The target was pyridoxamine 5'-phosphate oxidase from Natrialbaceae.

Target sequence: MRGQLSSADLAAFLEQTAIPIRLACRTPQDNLWMCSLWFRLVTAEAVGDESTGDKAVGDEATANGATADNWRLQCATSASADVVSFLESDPNAAFEVSTNQPPYAGVRGRGTVSIEPDPEKETLRDLLERYLGGTDSQLATTLLAPEREEVTLTLEPAVVYGWDYASRMGDVDDDDQRS

Starting minibinder: SKYTDEEILYAQFNPSAEIYKEDGKTIVDLKIPVVEDGKIVTHTVKLILTAEEFANIDFDKFIEKYLRQ

Modelled complex:
């Protein structure tokens, strides 16, 4: 029975899969806001374990998936994007990263989002490498334009869940994996 | 199409929407990011949907069709 996935299984899925995160939050009018963003997985250690680096809440937090012991999800977006103002008003968000074709697998959950300026656009540059394979395309140049002010959104998961229909996450370390 | 495949993929991967109910209909204010004249411009498309239409709509296909037309 392979219903439970470890924190390591979830992190491996998130690192290996360059598909967008879906993020949902509330507007000030209490409407539902949803957006899709590129994301990267980082650890609390990689982000310096500063004032936002709690001591990993994973030993109690989740019923059927790992708490993200040391990992966070980071996105890049314009400082003027609507989602930034909504998350400043209410940092609670739901999220999902999932395949939309077989084999179906994914990670979903909820947590809180912090927002930090990114004047060097370091997060955006990483995401351009991850999703576009570089920073030299016309799209990348447009996104890197100096007049676009960037922020980094950092999602700290509180509760995460994962699923894998046997072909991706449950067997990532076996050599006999065939597709 | 005046958009590259990379730009269409970006729009499919990075849309946003505000979703709410009004007069028994589901309103989706869909925001589609596109490249125009070296800038990211947001095209806003308001969809007014019955509950059945909202449950059945494929937004990735809608965005692709919108940009390729």
């Amino acid at each position: 029975m392979r219903g439970q996935l470890s924190s390591a299984d979830l992190a491996a899925f998130l690192e290996q899969t360059a598909i967008p995160i879906r993020l949902a939050c509330r507007t000030p009018q209490d409407n539902l806001w949803m957006c899709s963003l590129w994301f990267r997985l980082v650890t609390a250690e990689a982000v310096g374990d500063e004032s936002t680096g709690d001591k990993a809440v994973g030993d109690e937090a989740t019923a059927n998936g790992a708490t993200a012991d040391n990992w966070r999800l980071q996105c890049a977006t314009s400082a003027s994007a609507d989602v930034v103002s909504f998350l400043e008003s209410d940092p609670n968000a739901a999220f999902e990263v999932s395949t939309n074709q077989p084999p179906y697998a994914g990670v979903r959950g909820r947590g809180t989002v912090s927002i930090e300026p990114d004047p060097e656009k370091e997060t955006l540059r990483d995401l351009l490498e991850r999703y576009l394979g570089g920073t030299d395309s016309q799209l990348a140049t447009t996104l890197l334009a100096p007049e676009r002010e960037e922020v980094t959104l950092t999602l700290e998961p509180a509760v995460v869940y994962g699923w894998d229909y046997a072909s991706r996450m449950g067997d990532v370390d076996d050599d006999d994996q065939r597709s | 199409s005046k958009y590259t495949d990379e730009e269409i993929l970006y729009a499919q991967f990075n849309p946003s929407a505000e979703i709410y109910k009004e007069d028994g209909k589901t309103i989706v204010d869909l925001k589609i990011p596109v490249v125009e004249d070296g800038k990211i411009v947001t095209h806003t498309v308001k969809l007014i949907l019955t509950a059945e239409e909202f449950a059945n709509i494929d937004f990735d296909k809608f965005i692709e069709k919108y940009l390729r037309q």

Every structure and binding outcome described here was computed, not measured.

## Mutant 1: K31E

The K31E substitution was predicted to be roughly neutral for affinity. On the binder's second strand, K31 had rested against target W33 and formed a salt bridge with target D82. Glutamate kept the tryptophan contact but put a like charge beside D82. That the reversal was tolerated suggested the bridge was worth little. The starting design remained the current lead.

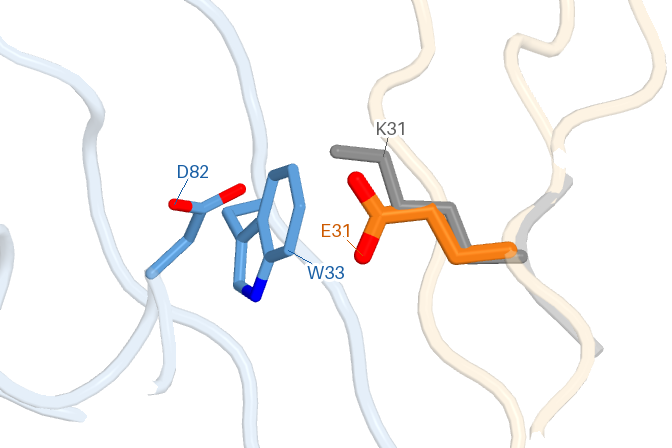
K31E beside target W33 and D82, with the old side chain gray, the new one orange and target residues blue. Dashes in these pictures mark polar contacts in a single prediction; the text goes by what most predictions agree on, which may be fewer bonds.

## Mutant 2: F13Q

F13Q, applied to the binder's first helix, yielded a far tighter predicted binder. Glutamine lay against target P20 and W38, as phenylalanine had, and added a hydrogen bond to W38. This loop surface apparently suited a side chain that could both pack and offer a polar partner. Elsewhere, binder I19 picked up target M34, and binder K31 lost its salt bridge. This mutant became the current lead.

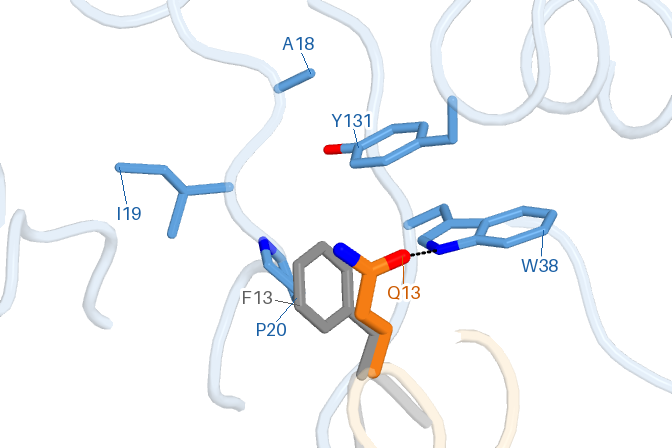
F13Q among target A18, I19, P20, W38 and Y131.

## Mutant 3: Y10E

With Y10E, the complex was predicted to form far less readily. From the first helix, the tyrosine had covered target W38, L139 and L143; glutamate reached only L139, and binder E6 lost its contacts with target L132, S137 and L139. Trading a ring for a charge on this hydrophobic patch was probably costly, despite new contacts elsewhere.

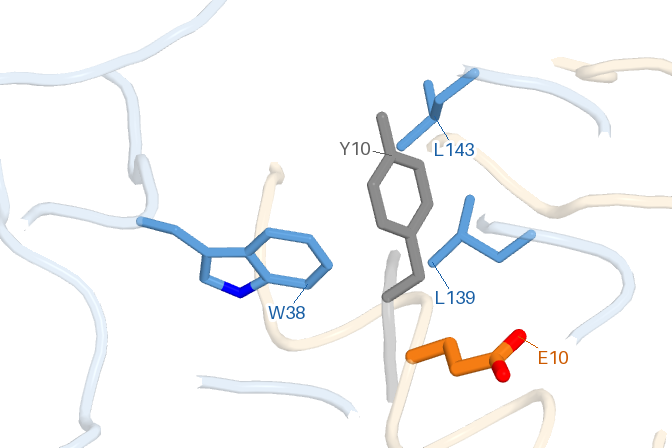
Y10E with target W38, L139 and L143.

## Mutant 4: N14M

With N14M in place, the target was engaged far worse in the model than by the current lead. The binder's loop asparagine had only grazed target S36, L37 and W38, whereas methionine settled against L37 and W38. The added packing did not explain the loss; perhaps asparagine supported the turn between helix and strand.

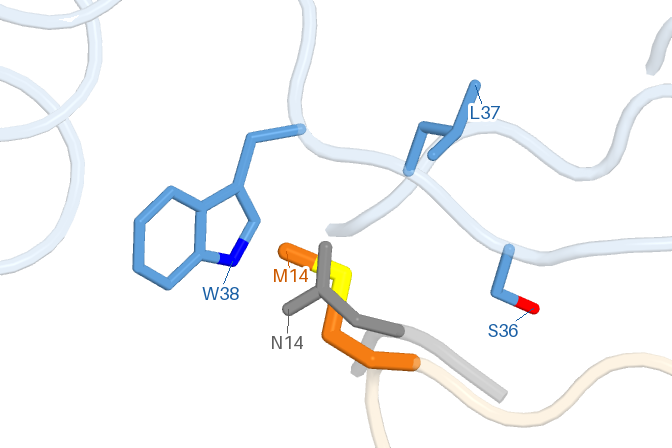
N14M beside target S36, L37 and W38.

## Mutant 5: P15T and S16W

The P15T and S16W substitutions sharply reduced predicted affinity. Binder P15, in the loop, had touched target S36 and shared a backbone hydrogen bond with it, while S16, on the first strand, had met target W33 and C35. The mutant could not be placed reliably, leaving its contacts unknown. Tryptophan may have crowded the strand pairing, but neither mutation was tested alone.

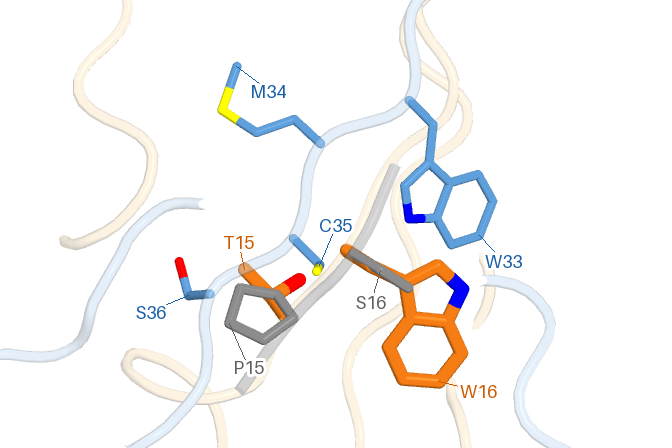
P15T and S16W with target W33, M34, C35 and S36.

## Mutant 6: S16R and E18D

S16R and E18D, both on the first strand, yielded a looser predicted binder. Arginine retained serine's contacts with target W33 and C35. Binder E18 had reached target T27, N31 and W33, with a hydrogen bond to N31, but the shorter aspartate kept only W33. Lost reach was a plausible cause, although arginine could have contributed.

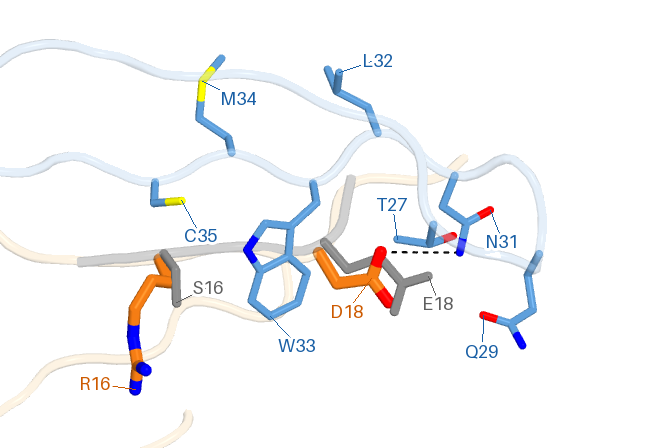
S16R and E18D near target T27, N31, W33 and C35.

## Mutant 7: A17Y

After A17Y, the modelled complex formed less readily. This first-strand position kept its backbone hydrogen bond to target M34, and the new ring leaned on that methionine. Meanwhile, binder I19 lost M34 and binder K31 lost target W33, so the larger side chain may have displaced its neighbours' packing.

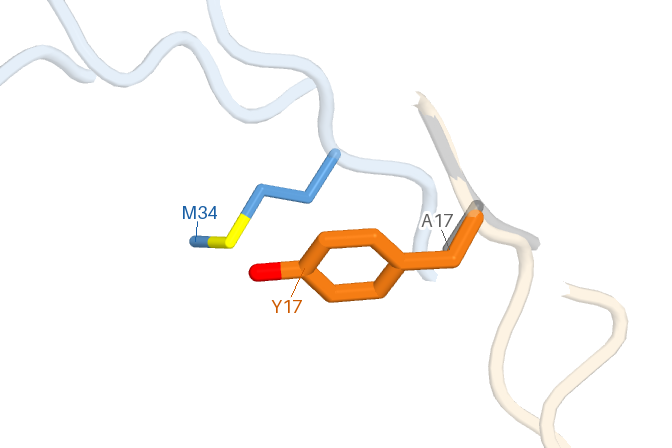
A17Y next to target M34.

## Mutant 8: Y66F

With Y66F in place, predicted engagement was worse than for the current lead. Neither residue at this third-helix position made a lasting contact with the target. Binder E6 lost its hydrogen bond to target S137, while binder V35 gained target L139 and T142. These distant shifts gave no clear explanation for the cost of removing a hydroxyl.

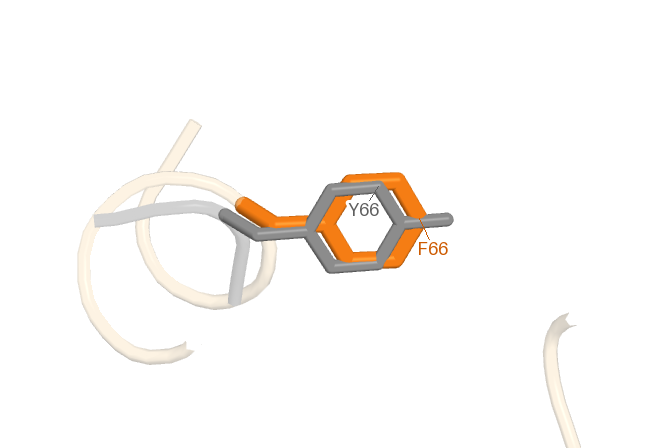
Y66F, with no target residue near enough to be drawn.

## Mutant 9: Q13M and E18S

The Q13M and E18S substitutions greatly reduced expected affinity. Methionine kept target P20 and W38 and spread onto target I19 and Y131, but gave up the hydrogen bond to W38. Serine merely brushed target L32 and W33, abandoning glutamate's hold on T27 and N31. Broader hydrophobic contact seemingly could not offset these losses, though their shares could not be separated.

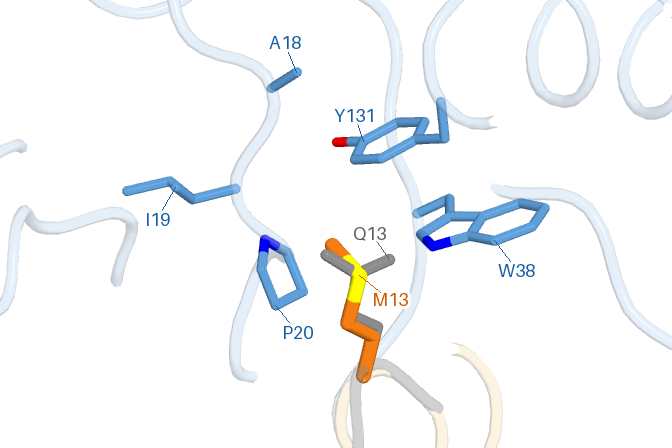
Q13M among target A18, I19, P20, W38 and Y131.

## Mutant 10: E6W and Q13N

E6W and Q13N, applied to the first helix, gave a far looser computed binder. Tryptophan kept target L132 but lost glutamate's contact with L139 and its hydrogen bond to S137. Asparagine still met target P20 and W38 without the hydrogen bond, presumably because its amide fell one methylene short. Either mutation could have driven the drop.

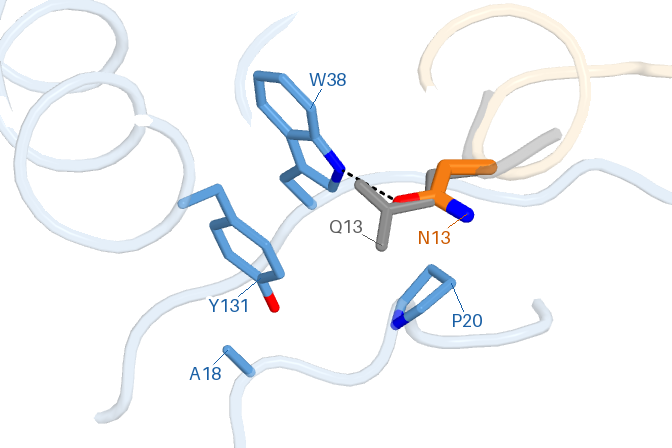
Q13N with target A18, P20, W38 and Y131.

## Mutant 11: Q13W and P15T

With Q13W and P15T, the complex was expected to form much less readily. Tryptophan added target Y131 to the contacts with P20 and W38, but again the hydrogen bond to W38 disappeared. Threonine preserved the backbone bond to target S36 while losing proline's packing there. Both losses may have mattered, as may freeing a loop that proline had restrained.

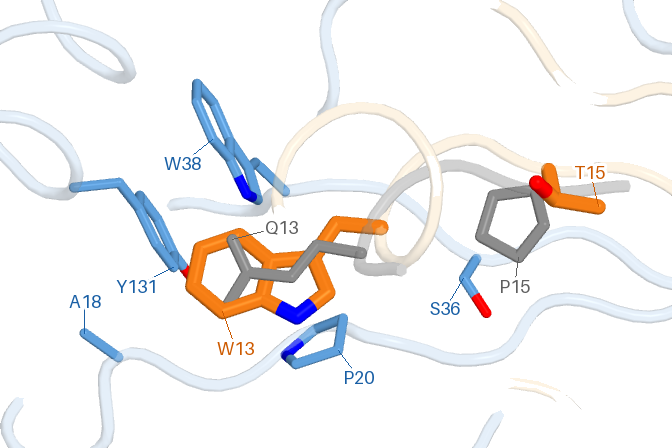
Q13W and P15T near target P20, S36, W38 and Y131.

## Mutant 12: P15S and I19M

With P15S and I19M in place, modelled engagement fell far below that of the current lead. Serine no longer packed against target S36. On the binder's first strand, methionine kept isoleucine's contact with target M34 but not its packing against L32. Both positions retained their backbone hydrogen bonds, and binder Q13 gained one with target L37, suggesting that backbone pairing could not replace side-chain fit.

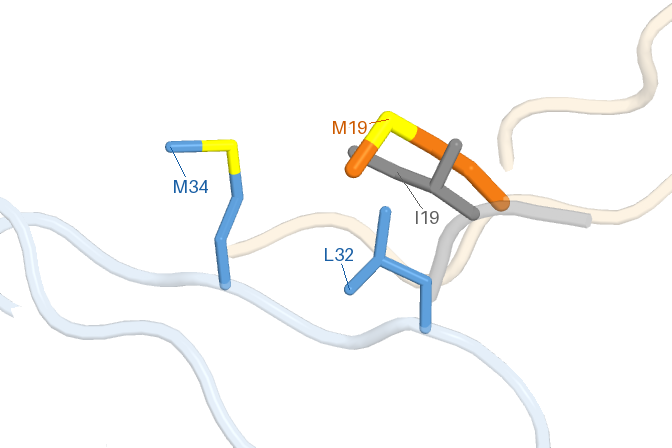
Binder I19M beside target L32 and M34.

## Mutant 13: Y10G and E18L

The Y10G and E18L substitutions severely reduced predicted affinity, and no trustworthy binding geometry emerged. Glycine removed the ring that had covered target W38, L139 and L143, and might also have weakened the helix. Leucine could not supply glutamate's hydrogen bond to target N31. Plausibly, both the helix and the strand lost their footing.

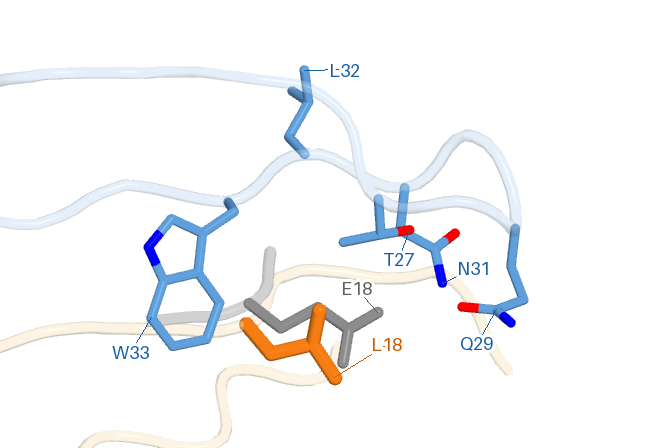
E18L with target T27, Q29, N31, L32 and W33.

## Mutant 14: E18V

E18V, applied alone, yielded a looser binder in the prediction. Valine generally suits a strand, but here it touched only target W33, losing T27 and N31 along with the hydrogen bond. As with aspartate and serine, the contacts pointed to a need for both length and a polar tip.

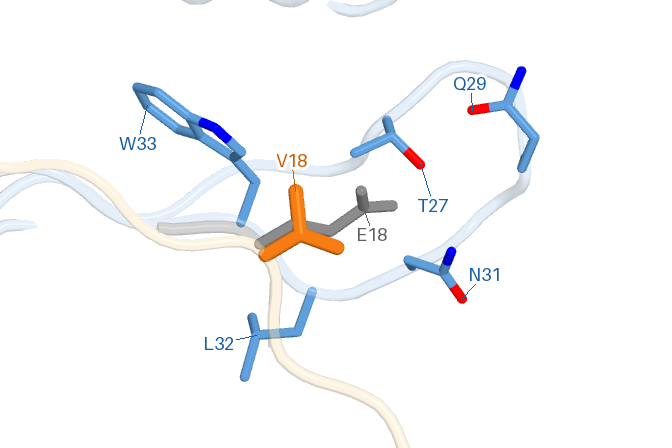
E18V near target T27, N31 and W33.

## Mutant 15: Y10L

After Y10L, the computed complex formed far less readily. Leucine held target W38 and L139 but did not extend to L143. Hydrophobicity alone therefore seemed insufficient, and the patch probably needed the breadth of tyrosine. The current lead still carried only F13Q.

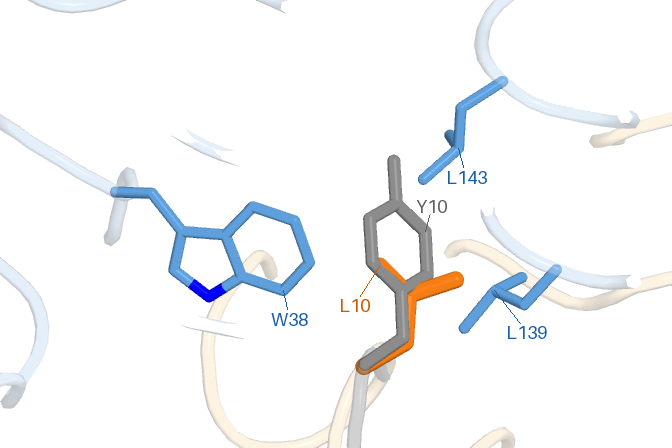
Y10L with target W38, L139 and L143.

## Mutant 16: P15F and T42S

With P15F and T42S in place, the target was predicted to be engaged better than by the current lead. Phenylalanine kept both the packing and the backbone bond at target S36 and extended onto R22 and M34. Binder Q13 gained hydrogen bonds through its backbone to target S36 and L37, and binder D60 formed a salt bridge with target R22. Position 42, on the third strand, had no persistent target contact before or after. P15F was thus the likelier contributor, though it was never isolated, and both mutations were kept.

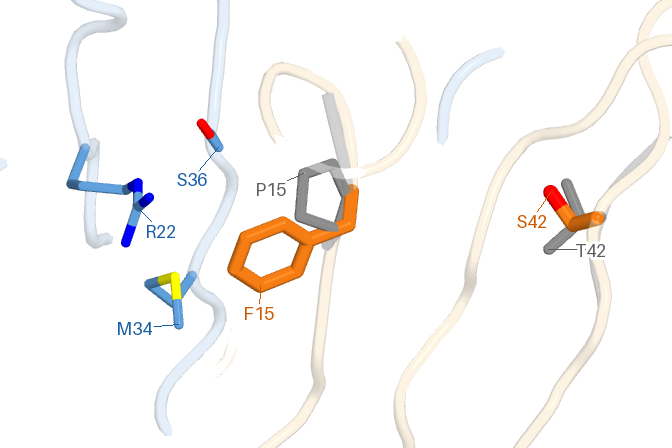
P15F and T42S, with target R22, M34 and S36.

## The final design

The best design carried F13Q, P15F and T42S. It was predicted to bind far better than the start, with a confidently modelled interface.

Final sequence: SKYTDEEILYAQQNFSAEIYKEDGKTIVDLKIPVVEDGKIVSHTVKLILTAEEFANIDFDKFIEKYLRQ

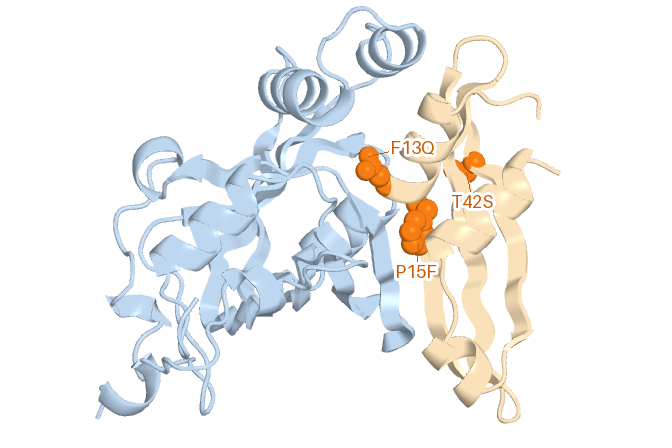
The final complex, with the target pale blue, the binder pale orange and the side chains changed from the start as orange spheres.

## What this target wants

The predictions favored a binder whose first strand and preceding loop paired with the target backbone, through positions 15, 17 and 19 against target S36, M34 and L32. Along that edge they preferred a small alanine at binder position 17 and a long, polar glutamate at 18 to reach target N31. At binder position 15, the better designs had a side chain that packed against target S36: proline or, in the best design, phenylalanine. Binder S16 and I19 were retained, though each was varied only alongside another mutation.

On the binder's first helix, the predictions favored tyrosine at 10 across target W38, L139 and L143, and glutamine at 13 to hydrogen-bond with W38, followed by asparagine at 14 in the loop. The charge at binder position 31 mattered little. The changes to avoid were shrinking or charging binder Y10, shortening E18, adding bulk at A17, making N14 hydrophobic and, on evidence partly from double mutants, giving up the hydrogen bond of Q13. Extra contact was no guarantee of better predicted binding, and even binder Y66, away from the interface, was better left as tyrosine.